The site considered here, on a bacterial GIY-YIG domain-containing protein, presented a mixed chemical problem: exposed tryptophans and aliphatic side chains lay among acidic and basic residues on a largely helical surface. A binder had to cover the nonpolar patches while accommodating the charges beside them.

Target sequence: MFYTYILASKRNGTLYIGVTNNLERRIYEHKNNLIPGFTLKYNIYLLVYYEQIPEINTAIKREKQLKKWNRKWKLDLIERVNPNWNDLSLNWIPASAGMTERENDNGIGF

Starting nanobody (VHH) sequence: QVQLQESGGGLVQPGGSLRLSCAASGFTDRFASMNWVRQAPGEGREWVSSIFSNDGDTYYADSVKGRFTIARDNVKNTLYLLMDSLKSDDTAVYYCARSIGFPLLPDDSPASWGQGTQVTVSS

The predicted pose of the binder on its target:
Amino acid sequence: MFYTYILASKRNGTLYIGVTNNLERRIYEHKNNLIPGFTLKYNIYLLVYYEQIPEINTAIKREKQLKKWNRKWKLDLIERVNPNWNDLSLNWIPASAGMTERENDNGIGF
Amino acid sequence: QVQLQESGGGLVQPGGSLRLSCAASGFTDRFASMNWVRQAPGEGREWVSSIFSNDGDTYYADSVKGRFTIARDNVKNTLYLLMDSLKSDDTAVYYCARSIGFPLLPDDSPASWGQGTQVTVSS
Repeated sequence: MFYTYILASKRNGTLYIGVTNNLERRIYEHKNNLIPGFTLKYNIYLLVYYEQIPEINTAIKREKQLKKWNRKWKLDLIERVNPNWNDLSLNWIPASAGMTERENDNGIGF
Repeated sequence: QVQLQESGGGLVQPGGSLRLSCAASGFTDRFASMNWVRQAPGEGREWVSSIFSNDGDTYYADSVKGRFTIARDNVKNTLYLLMDSLKSDDTAVYYCARSIGFPLLPDDSPASWGQGTQVTVSS
């Protein structure tokens, strides 16, 4: 299972779009400053939107499509499904989900 | 409220073709996807294909790429799945489904799914 996701620095803030095979692990890494680059530099850590996609090439195509969207379309998508800009990662069950995702994690990061 | 109704299933021989239809009423969300999902007997649901309302982007599972075509008639509000070069592995109940973004989380909302149409590919 693969995930295309959107991070934000805050409501209506700076956005980052990524893809991963283990969303909980990837968000943990972002929030703990384990991924160098753009999100670390601009403090972009709130998970505001994600999609589950069963195939890697489909997930990559979707990520590229979302990156091509103008800012307004990205904001409108986020607000369509997450109008309060909640951090969607706060509702996870870390230990159980981490063990399950660990069994499927082959170390593929995108 | 979106209501979805599939039709066009049937019995075909391997290598044959079918066209599935999904009548969709009340479907107007710009970010909506329309999707084909199938379920073989005793198996979980398998995503087949998606089309997005905003720009008509299409996506296909690797198992059907090059053989199946998803299409939408916006005038009739009808979703199609054109299936060519059918194999026995394509035997399943085919559902159309509506979602926001990709529909691959289990969304068990009954309003988001049709009743299904049986496709049987047998020699």

All structures and outcomes below were predicted by a structural model and, though plausible, were not verified by measurement. Numbering is sequential along each chain and follows no antibody scheme.

In the starting binder, CDR1 faced target W69, D76, L77 and R80, CDR2 lay along the helix carrying target T58, K61, R62 and Q65, and CDR3 reached the strand at target E51 to I53. Each mutant was compared with its parent, the best design at that point.

## Mutant 1

Where L104S+P106N was made, predicted affinity climbed. In CDR3, L104 had rested against target Q52, whereas S104 and N106 had no lasting partners. The binder shifted, and its R98 no longer lay near the like-charged target R80. That relief, or a backbone freed of proline, may have helped. This mutant became the parent.

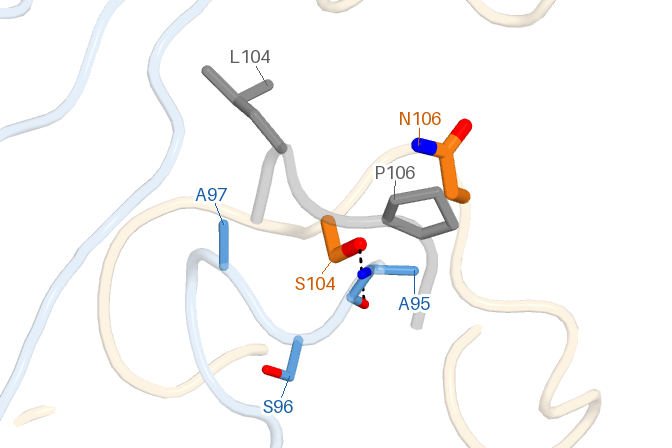
L104S+P106N near target A95, S96 and A97, with old side chains gray, new ones orange and target residues blue. Dashes in these pictures mark polar contacts in a single prediction; only those that persist from model to model count as bonds in the text.

## Mutant 2

Relative to the parent, D29Y+R30I+S104M+S112N seemed to strongly disfavor complex formation in the model. In CDR1, D29 and R30 had formed salt bridges with target R80 and D76, respectively, while the CDR3 serines had no steady contacts. Losing both bridges was a plausible cause, but the mutant could not be placed reliably.

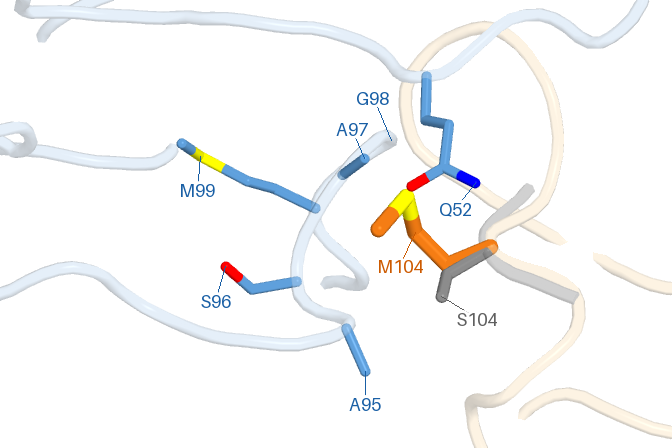
S104M, overlaid on the parent's pose, near target Q52 and A95 to M99.

## Mutant 3

The swaps T28Y+N106W gave a binder predicted to be about as tight as the parent. Position 28 in CDR1 stayed out of contact, and W106 in CDR3 only grazed target Q52 and the target's own N106. Neither ring appeared to bury enough surface to matter.

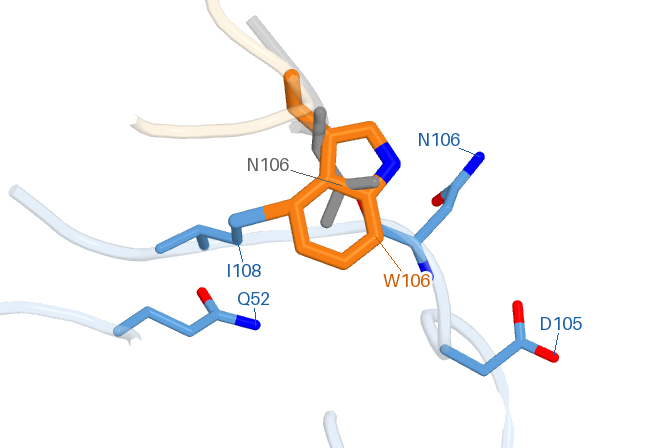
N106W near target Q52, D105, N106 and I108.

## Mutant 4

With R30V+D57N+Y59G+S109D, the binder was predicted to grip the target far worse, and no dependable pose emerged. The swaps removed the salt bridge to target D76, altered the residue against target Q65, and deleted the CDR2 ring that had covered target T58, K61 and R62. Their individual costs could not be separated.

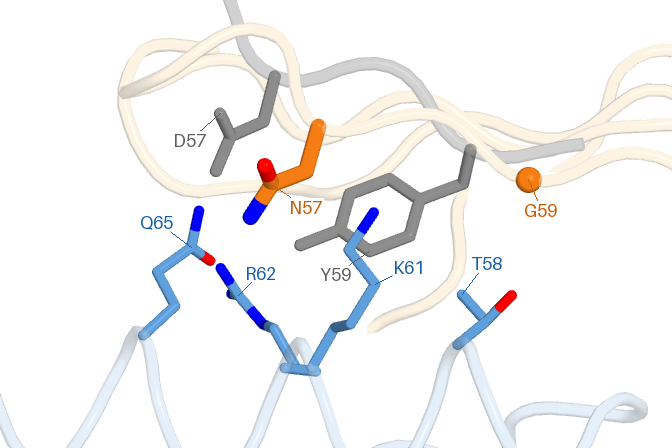
Y59G and D57N with target T58, K61, R62 and Q65.

## Mutant 5

If D29S+Y59A was made, binding was expected to be much poorer. Serine lacked the charge with which D29 had paired with target R80, and alanine was probably too small to cover the aliphatic stems of target K61 and R62 as Y59 had. Either loss could have left the binder without a well-defined pose.

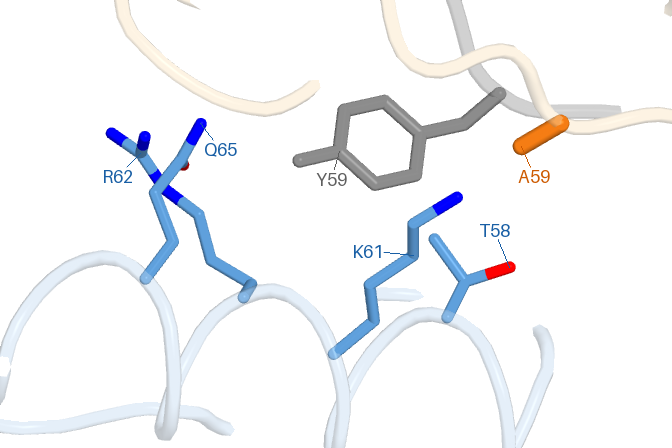
Y59A with target T58, K61, R62 and Q65.

## Mutant 6

In the presence of F27H+G101Q+F102Y+S112W, modelled binding appeared greatly diminished. In CDR3, F102 had nestled against target I53, T58 and R62, and G101 had skimmed target Y49, E51 and R62. An added hydroxyl or glutamine side chain may have crowded this region, although no reliable structure was available to show it.

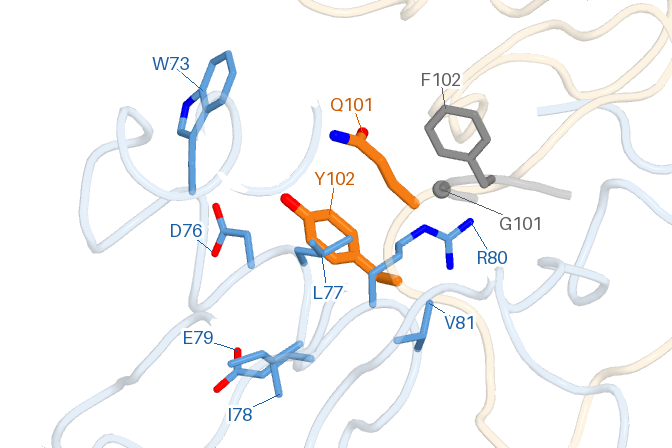
F102Y and G101Q, overlaid on the parent's pose, with target W73 and D76 to V81.

## Mutant 7

Where S104D+S109G was made, predicted affinity fell. Neither CDR3 position held a steady contact before or after, and the shifted binder even gained a hydrogen bond from its D55 to target Q65. The contacts did not explain the loss.

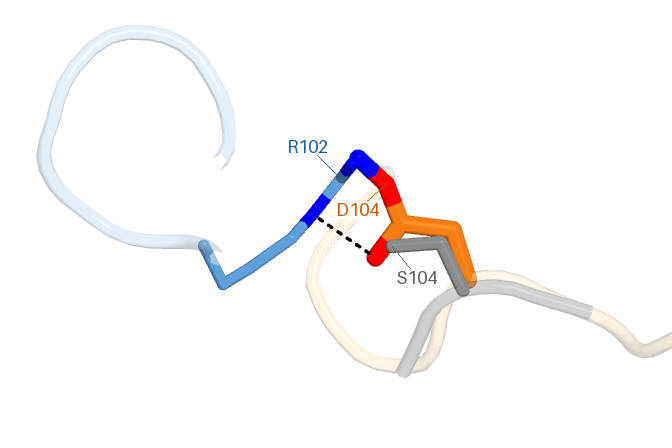
S104D near target R102.

## Mutant 8

Relative to the parent, F31I+N54F+S99L+A111T seemed to leave modelled complex formation unaffected. In CDR1, I31 kept the phenylalanine's contacts with target D76, L77 and R80 but missed W69. In CDR2, F54 met target W73 as asparagine had, and the CDR3 swaps stayed off the interface. A sizeable aliphatic residue apparently sufficed at position 31 in this combination.

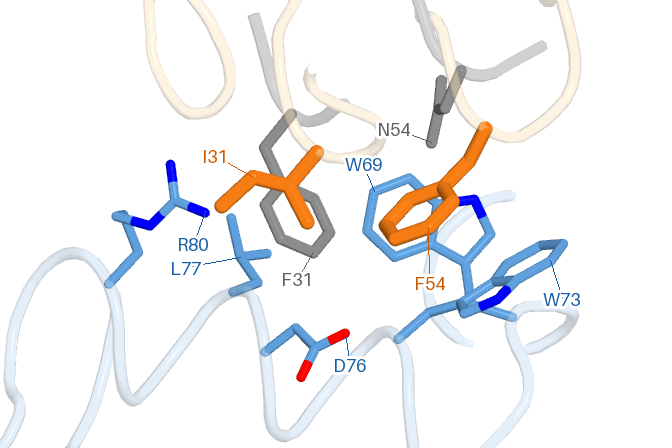
F31I and N54F with target W69, W73, D76, L77 and R80.

## Mutant 9

The swaps T28L+R98V+S99I+F102Q gave a binder predicted to be far looser than the parent, with no trustworthy pose. Of the replaced residues, only F102 had steadily touched the target, at I53, T58 and R62. A polar amide probably suited that patch poorly, though the other swaps might also have disturbed the loops.

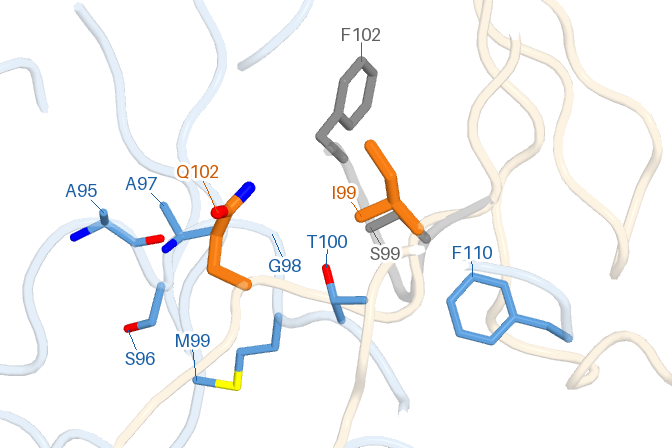
F102Q and S99I, overlaid on the parent's pose, near target A95 to T100 and F110.

## Mutant 10

With S99A+N106G, the binder was predicted to grip the target about the same. Neither CDR3 position engaged the target before or after. Binder F102 left target R62 and gained contact and a backbone hydrogen bond with target E51, apparently an even exchange.

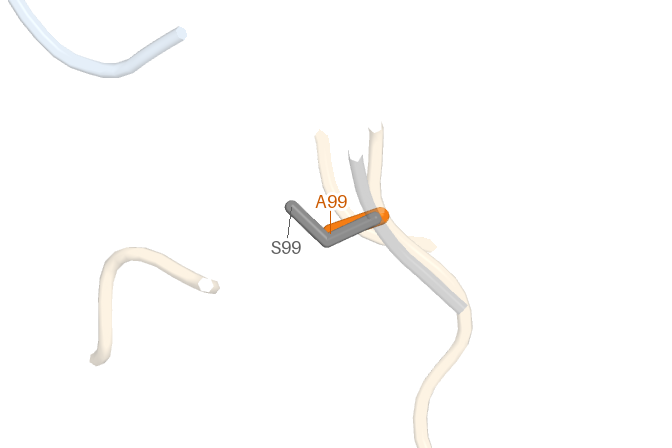
S99A, with no target residue close enough to be drawn.

## Mutant 11

If R30E+D57S was made, binding was expected to be better. The local contacts did not explain this: R30 had touched target W73 and paired with D76, whereas E30 set a like charge beside that aspartate, and S57 simply kept the contact with target Q65. The benefit may have come from a shifted pose, in which binder D29 leaned on target R80, binder N54 reached target W69, and binder D55 hydrogen-bonded to target Q65. Both swaps were carried forward.

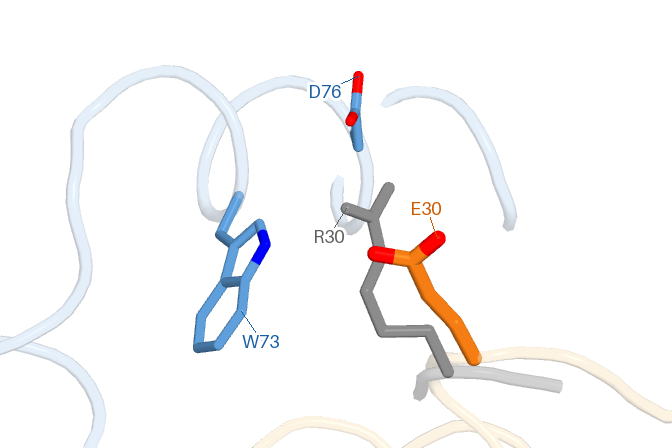
R30E with target W73 and D76.

## Mutant 12

In the presence of N54G+P103L, modelled binding appeared unaffected. N54 had lain against target W69 and W73, while glycine only brushed W73. Position 103 in CDR3 remained at the fringe of target Q52. The polar asparagine had perhaps gained little from the indole rings.

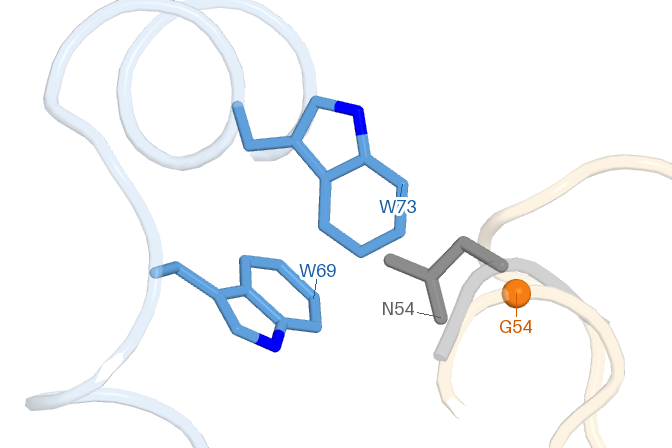
N54G with target W69 and W73.

## Mutant 13

Where S53L+N54I+T58I+R98L was made, predicted affinity climbed. In CDR2, I54 offered target W69 and W73 a nonpolar surface, I58 kept the backbone hydrogen bond to target K61, and L53 made no lasting contact. In CDR3, L98 removed a positive charge near target R80, and binder E30 left target D76 to form a salt bridge with that arginine. Both packing and charge matching plausibly contributed, and all four swaps entered the parent.

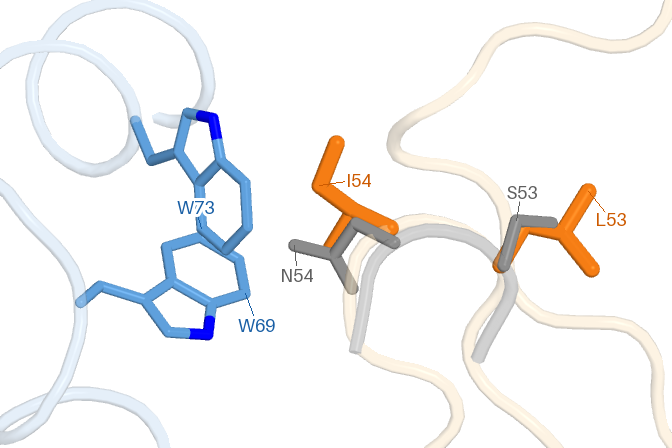
N54I and S53L with target W69 and W73.

## Mutant 14

Relative to the parent, F31V+D107H seemed to strongly disfavor modelled complex formation. F31 had sat among target W69, W73, D76, L77 and R80. In the mutant's different pose, V31 held none of these, and H107 in CDR3 merely skimmed target Y50 and Q52. Valine may have been too short where isoleucine had sufficed.

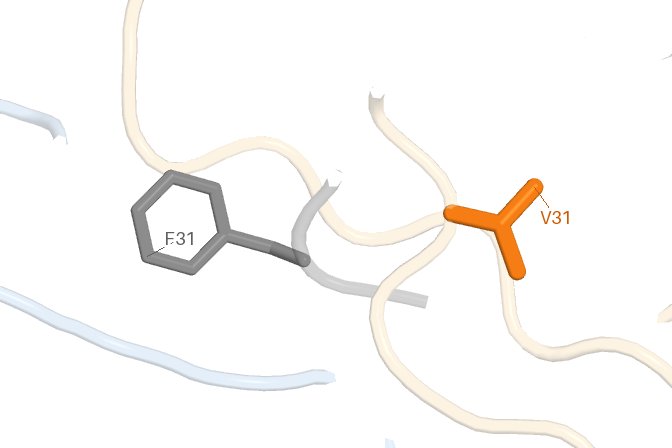
F31V, with no target residue close enough to be drawn.

## Mutant 15

The swaps E30R+P103I+S104D+S109G gave a binder predicted to be about as tight as the parent. Position 30 traded a salt bridge with target R80 for one with target D76, suggesting that either charge could find a partner. In CDR3, I103 and D104 only grazed target Q52.

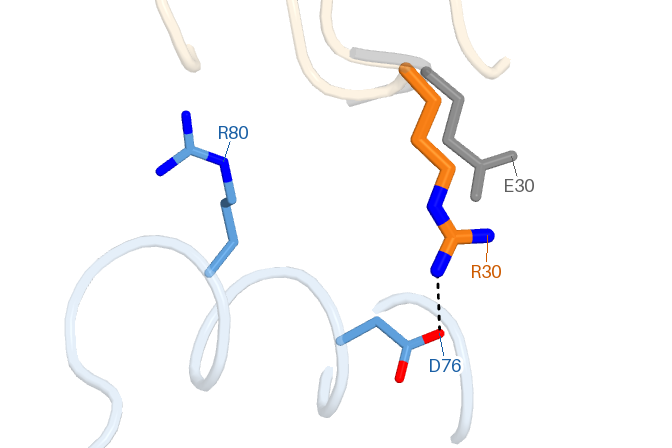
E30R with target D76 and R80.

## Mutant 16

With I100V+F102Y, the binder was predicted to grip the target far worse. V100 retained target V81 and added R80, while Y102 kept target E51, I53 and P54 but lost T58. Binder E30 and F31 both disengaged from target R80. As in mutant 6, the tyrosine hydroxyl may have been hard to accommodate, but neither mutant isolated it.

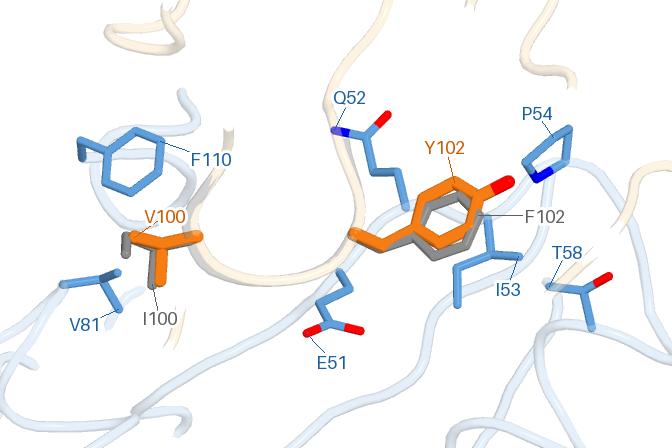
F102Y and I100V with target E51 to P54, T58 and V81.

## Mutant 17

If S104D+S109G was made in the current parent, binding was expected to be much poorer. Neither serine had a steady target partner, and the mutant could not be placed with confidence, so contacts gave no explanation. An effect on CDR3 shape was possible, though it would have depended on context, since mutant 15 tolerated the pair.

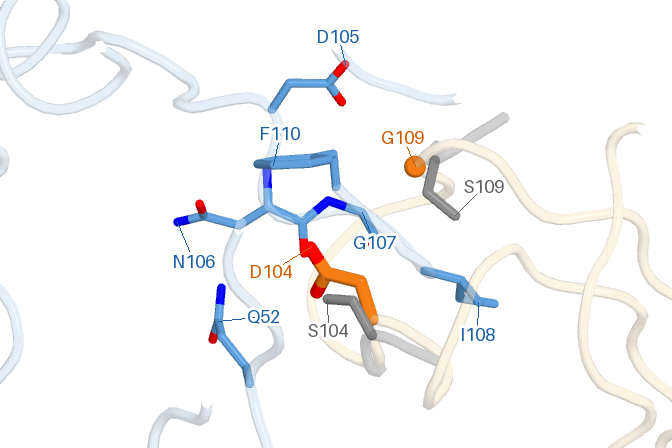
S104D+S109G, overlaid on the parent's pose, near target Q52, D105 to I108 and F110.

## Mutant 18

In the presence of I54L+S99A, modelled binding appeared unaffected. Leucine covered target W69 and W73 as isoleucine had, and position 99 in CDR3 stayed out of contact. The tryptophans seemed indifferent to where the side chain branched.

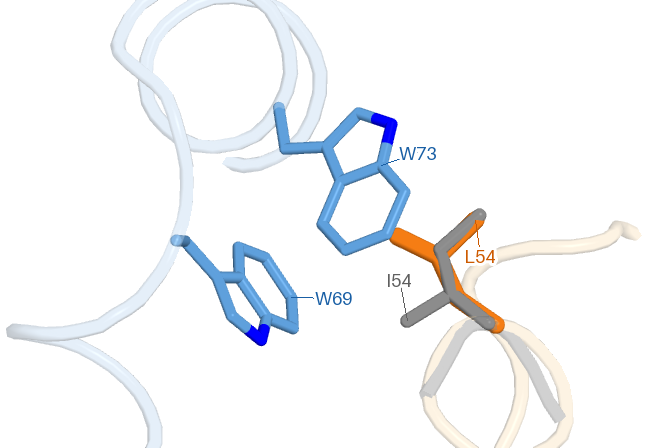
I54L with target W69 and W73.

## Mutant 19

Where D29Y+D55I was made, predicted affinity dropped steeply, and no reliable pose remained. D29 had paired with target R80, and D55 in CDR2 had hydrogen-bonded to target Q65 and W69. Tyrosine could not supply the charge, nor isoleucine the side-chain acceptors, so either loss may have been responsible.

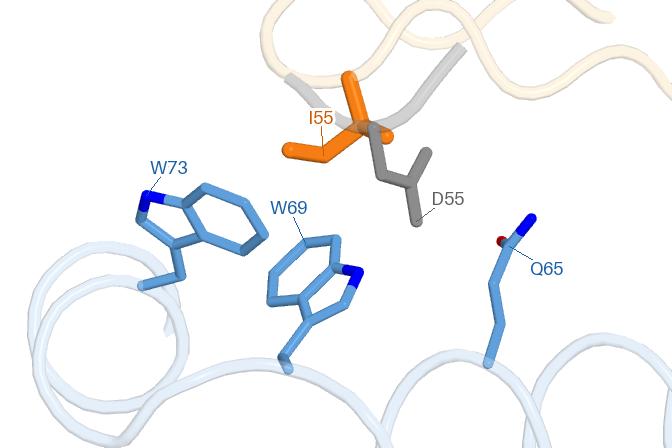
D55I with target Q65, W69 and W73.

## What the predictions favored

The best design was mutant 13, which carried R30E+S53L+N54I+D57S+T58I+R98L+L104S+P106N. It was predicted to bind far better than the start, with a confidently modelled interface.

Final sequence: QVQLQESGGGLVQPGGSLRLSCAASGFTDEFASMNWVRQAPGEGREWVSSIFLIDGSIYYADSVKGRFTIARDNVKNTLYLLMDSLKSDDTAVYYCALSIGFPSLNDDSPASWGQGTQVTVSS

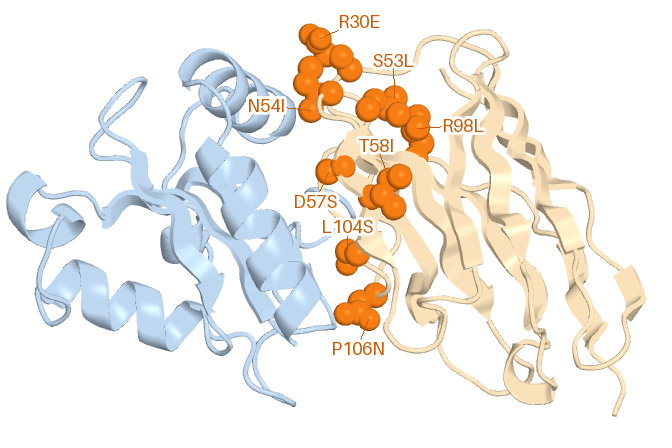
The final complex, with the target pale blue, the binder pale orange and side chains that differ from the start as orange spheres.

The predictions favored an aromatic anchor in each binder loop: F31 among target W69, W73 and L77, Y59 across target T58, K61 and R62, and F102 against target E51, I53, P54 and T58. Framework W47 supported them at target P54 and T58, as did binder I100 at target V81. Isoleucine or leucine at binder position 54 suited the target tryptophans.

Around these anchors, the preferred designs placed acidic D29 by target R80 and D55 within hydrogen-bonding reach of target Q65 and W69. Binder position 30 accepted either charge, and the best design had no positive charge at position 98.

Because swaps came in groups, the liabilities were inferred. The predictions argued against small residues at binder positions 31 and 59, polar groups at 102, loss of the carboxylates at 29 and 55, and, in most contexts tried, S104D+S109G.